# Side-chain substitutions in a minibinder against a PaaI family thioesterase

The target was a PaaI family thioesterase from Candidatus Thiosymbion oneisti.

Target sequence: MSGEHSALSPIARCLRPPPPDAGVVVGGIYRYGDGVRADFLAPHEYQGHPGIVHGGVSAMLLDEVMGYAVVANQATHAITQRLRITYISPVPTGENHYLQAQLESFEGDFGVVLGNIFNQEGELLVTATGLFRLENDIAANFALRDSQTGIQPTPESRD

Starting binder sequence: SGLSEEEKEILRRLVRRRLERTNVTPESVLANPKKAEAIVNLAQDLAPPGMGVTRDDVMETLRELAQ

Predicted structure:
């Protein structure tokens, strides 16, 4: 059994549609504080300007992990209605980064979500807010636990 | 600005929370136009509906927090 599809987390799937083996997310999406975190490394094929992750790829990563912040909090599927992104500094390809997302509040059937991309030094590179519609009927038919969604338990502290 | 004292306190707490979540300091935001744009956008997006938070409101709050 190939271990390559151990990266069947939604992020890995979104960032590795053909070609195969170009994994971006390392270790899946896991609980972190009151939200979720994903560690990622974007290979050079995801560049826009040379050496810099394409802004659309950063947007896709944010959208995916921010959606999982809703799943982690509410155990329900979330559909993106709006995503507002501010690109502060370039995200270099070929370097490790991490993305954190948290559900901040609700507005009716919508969750208001924050997402941030940091470099390994903890510097903010990209930030976003999003409005995600909760799909309760879908969630009821697709009841999920963290292990079934690819969301990992928080790793042991000391890191 | 037009914000009541209660609304100013809400904004102050909101901005402080944004700084914590984004790992930036008020001073660094005031010195970096892109960070300032980000914090203004976040504050406007996360403020209670109808509060009418302007860029100037956020920038004033940042200056206060930097003191």
């Amino acid at each position: 059994m190939s271990g390559e599809h151990s990266a069947l987390s939604p992020i890995a799937r979104c960032l590795r549609p053909p070609p195969p083996d170009a994994g971006v997310v390392v270790g899946g999406i896991y609980r972190y504080g009151d939200g979720v975190r994903a560690d990622f490394l974007a290979p050079h094929e995801y560049q826009g300007h040379p050496g810099i992750v394409h802004g659309g790829v950063s947007a896709m990563l944010l959208d995916e992990v921010m959606g999982y912040a809703v799943v982690a909090n509410q155990a329900t599927h979330a559909i993106t209605q709006r995503l507002r992104i501010t690109y502060i500094s370039p995200v270099p390809t070929g370097e490790n980064h991490y993305l954190q997302a948290q559900l901040e509040s609700f507005e009716g059937d919508f969750g208001v979500v924050l997402g941030n991309i940091f470099n390994q030094e903890g510097e903010l590179l990209v930030t976003a807010t999003g409005l995600f519609r909760l799909e309760n009927d879908i969630a009821a038919n697709f009841a999920l636990r963290d292990s079934q969604t690819g969301i990992q338990p928080t790793p042991e502290s000391r890191d | 600005s037009g914000l009541s004292e209660e609304e100013k306190e809400i904004l102050r707490r909101l901005v402080r929370r944004r700084l914590e979540r984004t790992n930036v300091t008020p001073e660094s935001v005031l010195a970096n136009p892109k960070k300032a744009e980000a914090i203004v956008n976040l504050a406007q997006d996360l403020a209670p509906p109808g509060m009418g938070v302007t860029r100037d409101d956020v920038m004033e709050t940042l200056r206060e927090l930097a003191q």

All structures and binding outcomes described here were computed predictions, not experimental measurements.

## 1. Binder positions 21, 35 and 42

The R21->N/K35->V/L42->I form was predicted to perform worse than the starting design. In helix 1, R21 had formed salt bridges with target D34 and E104, which the short, neutral asparagine gave up. In helix 3, V35 settled against target I88, and I42 met target T129 instead of L114. The lost charge pairs may have contributed, but no substitution was tested alone.

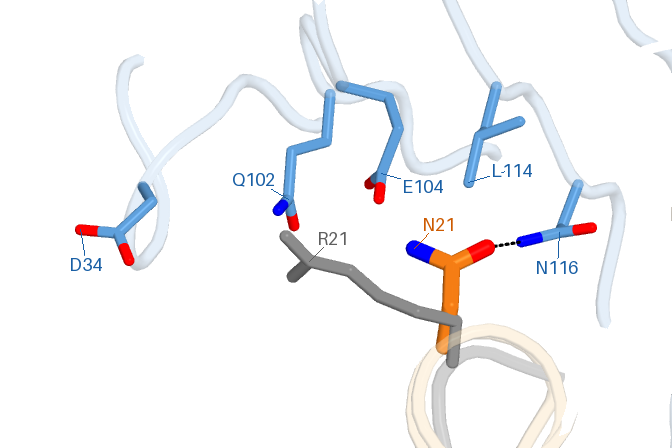
R21->N near target D34, Q102, E104, L114 and N116, with the old side chain gray, the new one orange and target residues blue. Throughout, dashed lines are the polar contacts of just the one model drawn; the discussion ignores those that don't recur across predictions.

## 2. Binder position 38

The predicted outcome of A38->F was a large loss of binding. The helix 3 alanine had rested on target T86 and I88, and phenylalanine also reached L124 and T127. However, binder N41 lost its hydrogen bond and packing with target R84, and binder V24 left target L124. The ring probably displaced useful neighboring contacts.

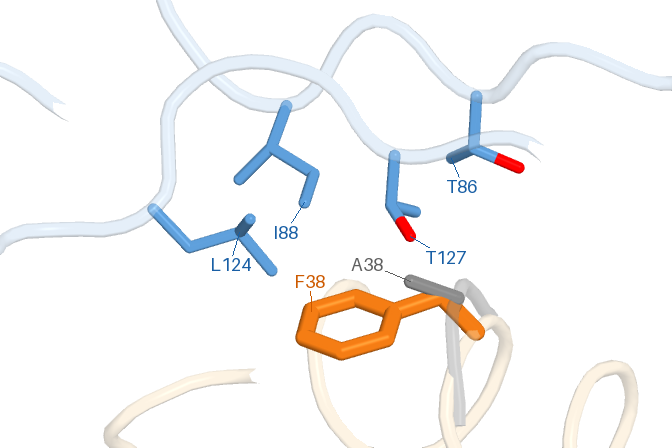
A38->F near target T86, I88, L124 and T127.

## 3. Binder positions 35 and 46

Modelled binding after K35->R/L46->E was worse than that of the running best, still the starting design. Arginine, like lysine, only grazed target I88. L46 in helix 3 had lain against target E104 and V112. Glutamate kept the V112 contact but brought a negative charge close to E104, making repulsion a likely cause.

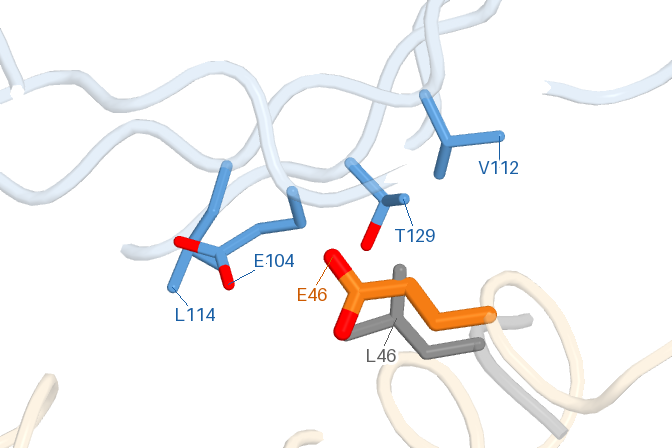
L46->E near target E104, V112, L114 and T129.

## 4. Binder positions 16 and 42

The interaction of the R16->I/L42->N variant was predicted to gain strength, and it became the running best. Position 16 in helix 1 had no lasting target contact in either form. N42 exchanged leucine's contact with target L114 for a hydrogen bond to T127 and packing against T129, suggesting that a small amide suited these strand threonines. Binder L46 also reached target T129, and binder P49 met target E107.

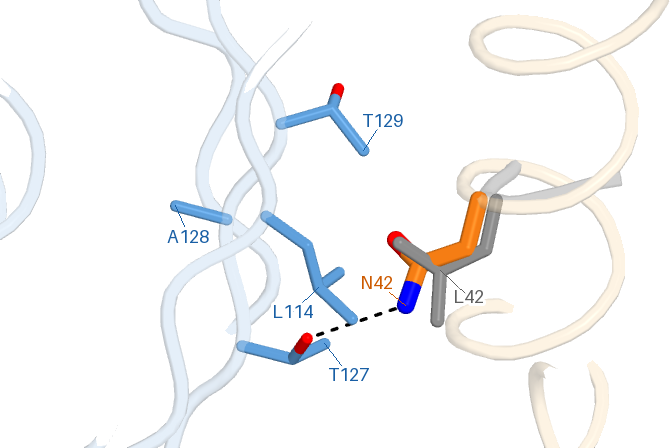
L42->N near target L114, T127, A128 and T129.

## 5. Binder positions 2, 5 and 42

The G2->A/E5->P/N42->I form was expected to perform worse than the running best. Positions 2 and 5 stayed clear of the target. Isoleucine lay against target L114 and T129 but could not hydrogen-bond to T127, and the new L46 and P49 contacts disappeared. This was consistent with a preference for asparagine, although the proline might also have disturbed helix 1.

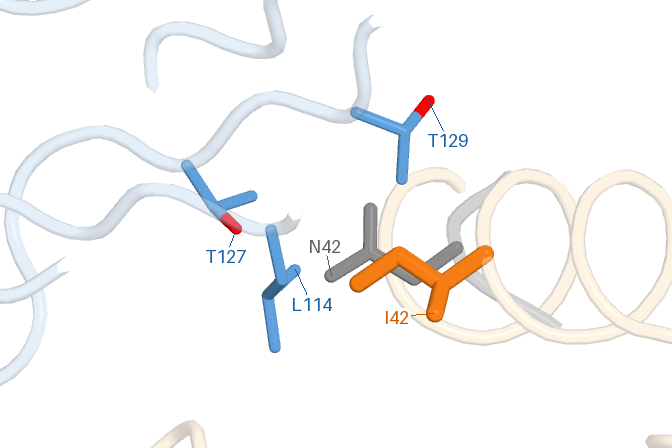
N42->I near target L114, T127 and T129.

## 6. Binder position 38

The computed outcome of A38->G was a gain in binding, and the substitution was carried forward. Alanine had contacted target T86 and I88, whereas glycine only brushed T86 and T127. Binder K35 now rested on target I88, while binder L46 left target T129. Removing the methyl group may have let helix 3 sit more comfortably against the strands.

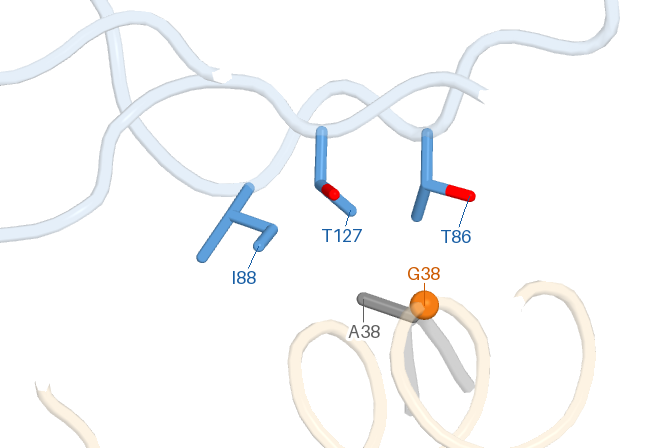
A38->G near target T86, I88 and T127.

## 7. Binder positions 38, 42 and 52

Predicted binding after G38->A/N42->I/G52->D was far worse than that of the running best. A38 pressed against target T86, I42 forfeited the hydrogen bond to target T127, and loop position 52 remained off the interface. Binder E37 left target T86, and binder N41 lost its bond to T86 and its backbone bond to target R84. Together, the substitutions apparently disrupted the polar contacts of helix 3.

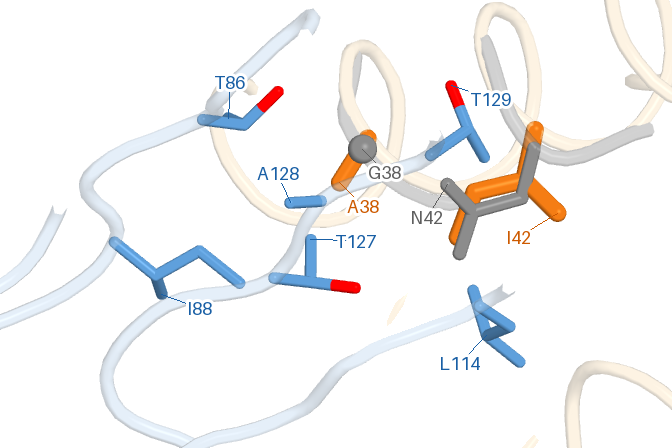
N42->I and G38->A near target T86, I88, L114, T127 and T129.

## 8. Binder position 42

The N42->E variant was predicted to lose much of the strength of the running best. Asparagine had hydrogen-bonded to target T127 and lain against T129. With glutamate, the binder could not be placed reliably, so its contacts were unknown. A longer, charged side chain may have been hard to bury here.

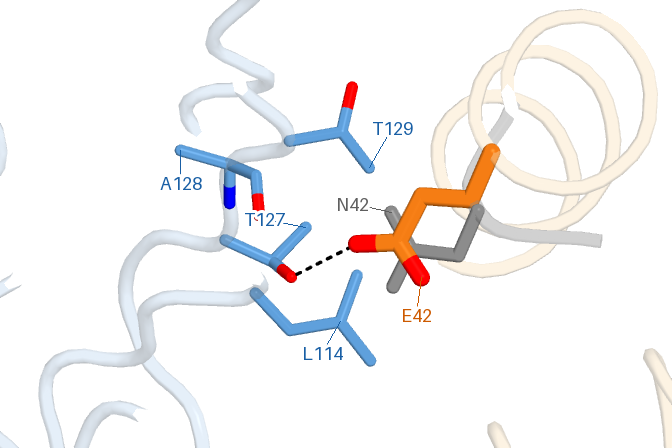
N42->E near target L114, T127, A128 and T129.

## 9. Binder positions 2, 22 and 38

The G2->D/T22->Q/G38->A form performed worse than the running best in the prediction. Position 2 remained distant. At the end of helix 1, Q22 kept threonine's contact with target L124 and added hydrogen bonds to N116 and T127. However, binder R21 lost its backbone bond to target N116, and binder V24 left target L124. A38 again met target T86 and I88, and this reversal of round 6 could itself have explained the decline.

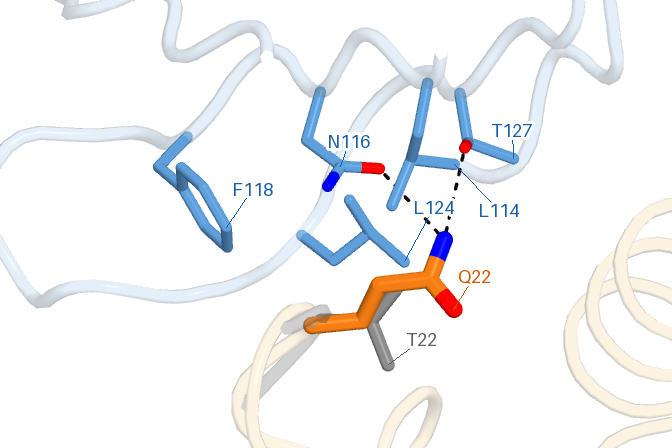
T22->Q near target N116, L124 and T127.

## 10. Binder positions 23, 37 and 41

The expected outcome of N23->L/E37->R/N41->D was a loss of binding. In the loop, L23 stayed against target F118 but lost asparagine's hydrogen bond to the backbone of target G122. R37 only skimmed target T86, where glutamate had packed. D41 exchanged hydrogen bonds with target R84 and T86 for a salt bridge to R84, which seemingly could not offset the combined losses.

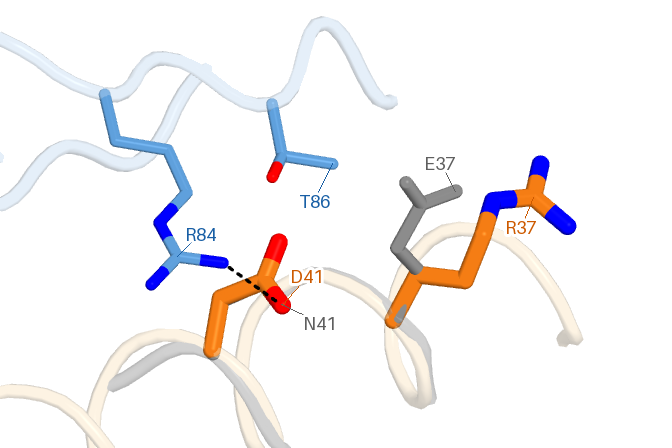
N41->D and E37->R near target R84 and T86.

## 11. Binder positions 22 and 38

Computed binding after T22->E/G38->Y was far worse than that of the running best. T22 had rested on target L124, and G38 had lain near target T86 and T127. The variant gave no dependable binding arrangement. Crowding by tyrosine would have matched the phenylalanine result, though a charge beside the hydrophobic L124 might also have been costly.

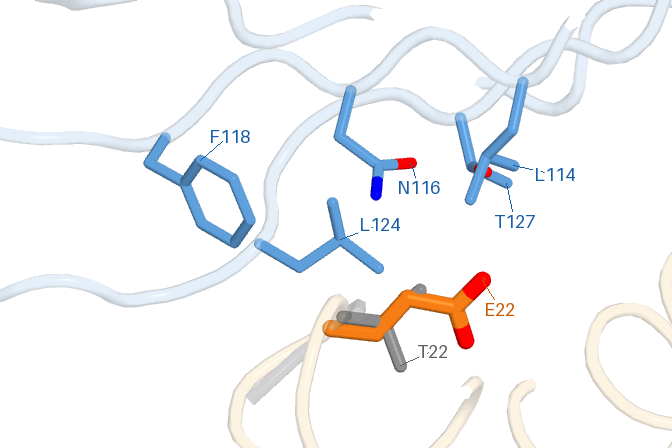
T22->E near target L114, N116, F118, L124 and T127.

## 12. Binder positions 24 and 46

The modelled interaction of the V24->A/L46->N variant lost strength against the running best. Alanine in the loop no longer reached target L124 as valine had. N46 made only glancing contact with target E104, S105 and V112, in place of leucine's packing against E104 and V112. Both substitutions removed nonpolar surface, a plausible reason for the loss.

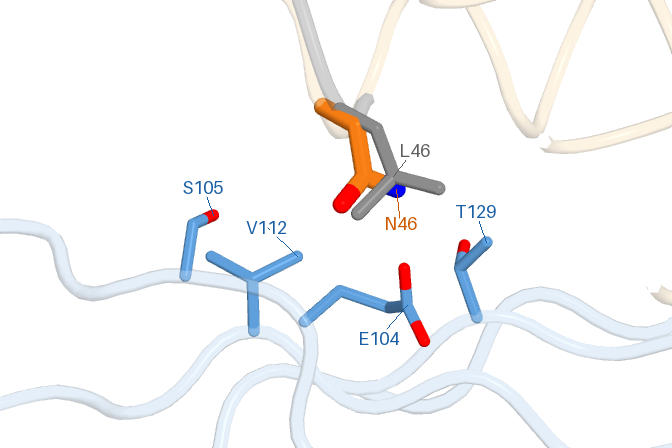
L46->N near target E104, S105, V112 and T129.

## 13. Binder positions 18, 22 and 35

The R18->I/T22->S/K35->L form was predicted to outperform the running best and replaced it. I18 in helix 1 gave up arginine's salt bridge with target E104, and S22 traded contact with target L124 for a hydrogen bond to N116. L35 took over lysine's place on target I88, a natural hydrophobic pairing. Binder R21 gained packing against target E104, and binder N42 and L46 against target L114. The fit may have tightened, but no single substitution could be credited.

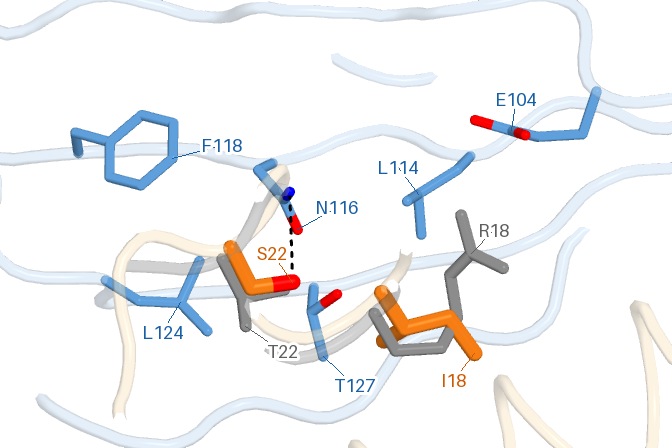
T22->S and R18->I near target E104, L114, N116 and L124.

## 14. Binder position 46

The predicted outcome of L46->I was no real change in binding, and leucine was retained. Isoleucine kept the contacts with target E104 and T129 but lost those with V112 and L114. Hydrophobic character therefore seemed to matter more than exact shape.

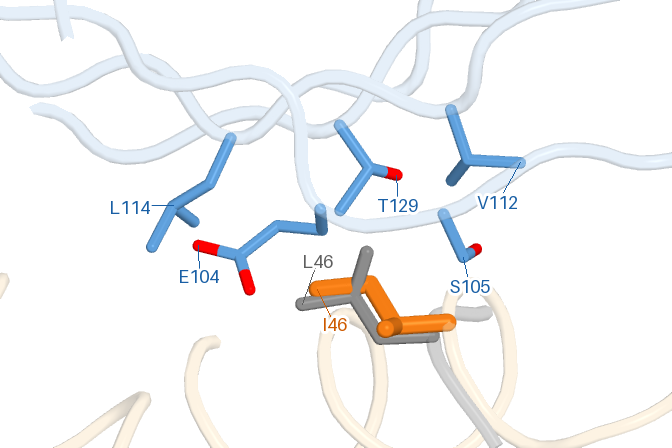
L46->I near target E104, V112, L114 and T129.

## 15. Binder positions 21 and 41

Expected binding after R21->K/N41->D was on par with that of the running best, which was kept. Lysine preserved the salt bridge to target D34, the Q102 contact and the backbone bond to N116, but lost E104 and L114. D41 again replaced hydrogen bonds to target R84 and T86 with a salt bridge to R84. Complementary charges apparently sufficed, although opposing effects could have cancelled.

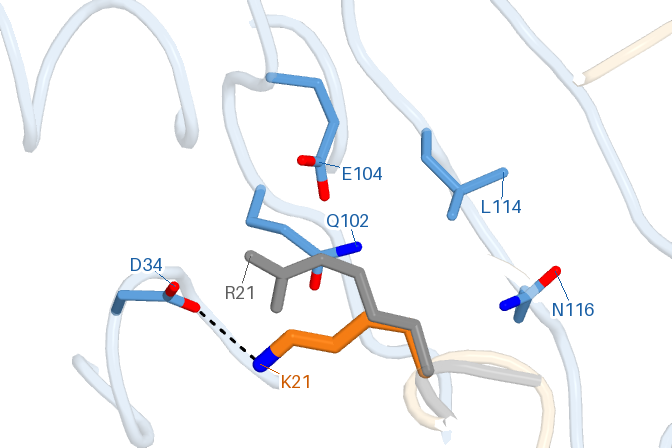
R21->K near target D34, Q102, E104, L114 and N116.

## 16. Binder positions 17, 24 and 46

The R17->W/V24->I/L46->Q variant was predicted to bind less strongly than the running best and was not adopted. In helix 1, W17 covered target Q102, E104 and L114 but gave up arginine's salt bridge to E104, and binder R21 lost its hold on E104 and L114. I24 kept valine's contact with target L124, while Q46 lost leucine's with target L114. Leaving E104 without these positive partners, beside a more polar position 46, may have been the cost.

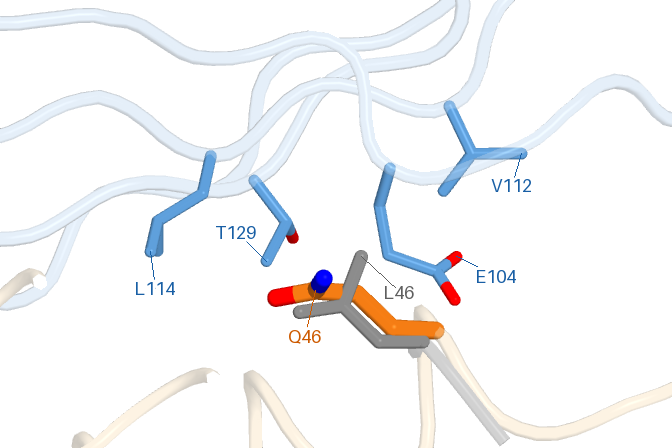
L46->Q near target E104, V112, L114 and T129.

## The final design and the target's preferences

The best design overall came from round 13 and carried R16->I/R18->I/T22->S/K35->L/A38->G/L42->N. It was predicted to bind far better than the starting design, with a confidently modelled interface.

Final binder sequence: SGLSEEEKEILRRLVIRILERSNVTPESVLANPKLAEGIVNNAQDLAPPGMGVTRDDVMETLRELAQ

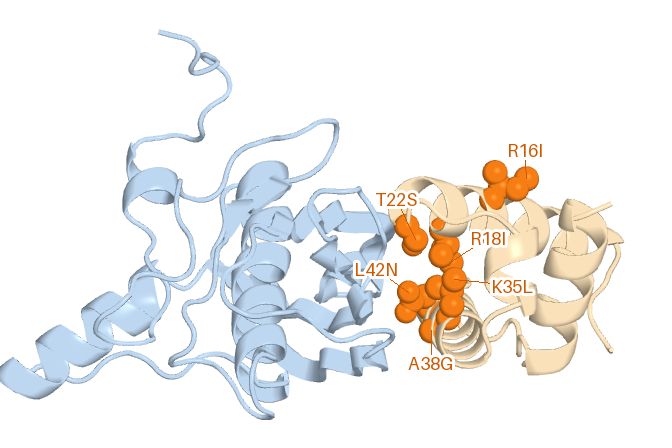
The whole final complex, with the target pale blue, the binder pale orange and side chains that differ from the start as orange spheres.

In helix 1 and the following loop, the predictions favored positive side chains at binder positions 17 and 21, facing target E104 and D34. They also favored a small polar residue at 22 for target N116, asparagine at 23 for target F118 and G122, and an aliphatic residue at 24 for target L124. These preferences all rested on combined substitutions.

In helix 3, the predictions favored leucine at binder position 35 against target I88, glycine at 38, asparagine or possibly aspartate at 41 for target R84, and asparagine at 42 for target T127. Binder D45, never varied, paired with target R82 and R84. Position 46 suited leucine or isoleucine on the surface around target V112, L114 and T129. The clearest things to avoid were an aromatic ring at 38 and glutamate at 42, followed by polar or acidic residues at 46, each tested only in combination.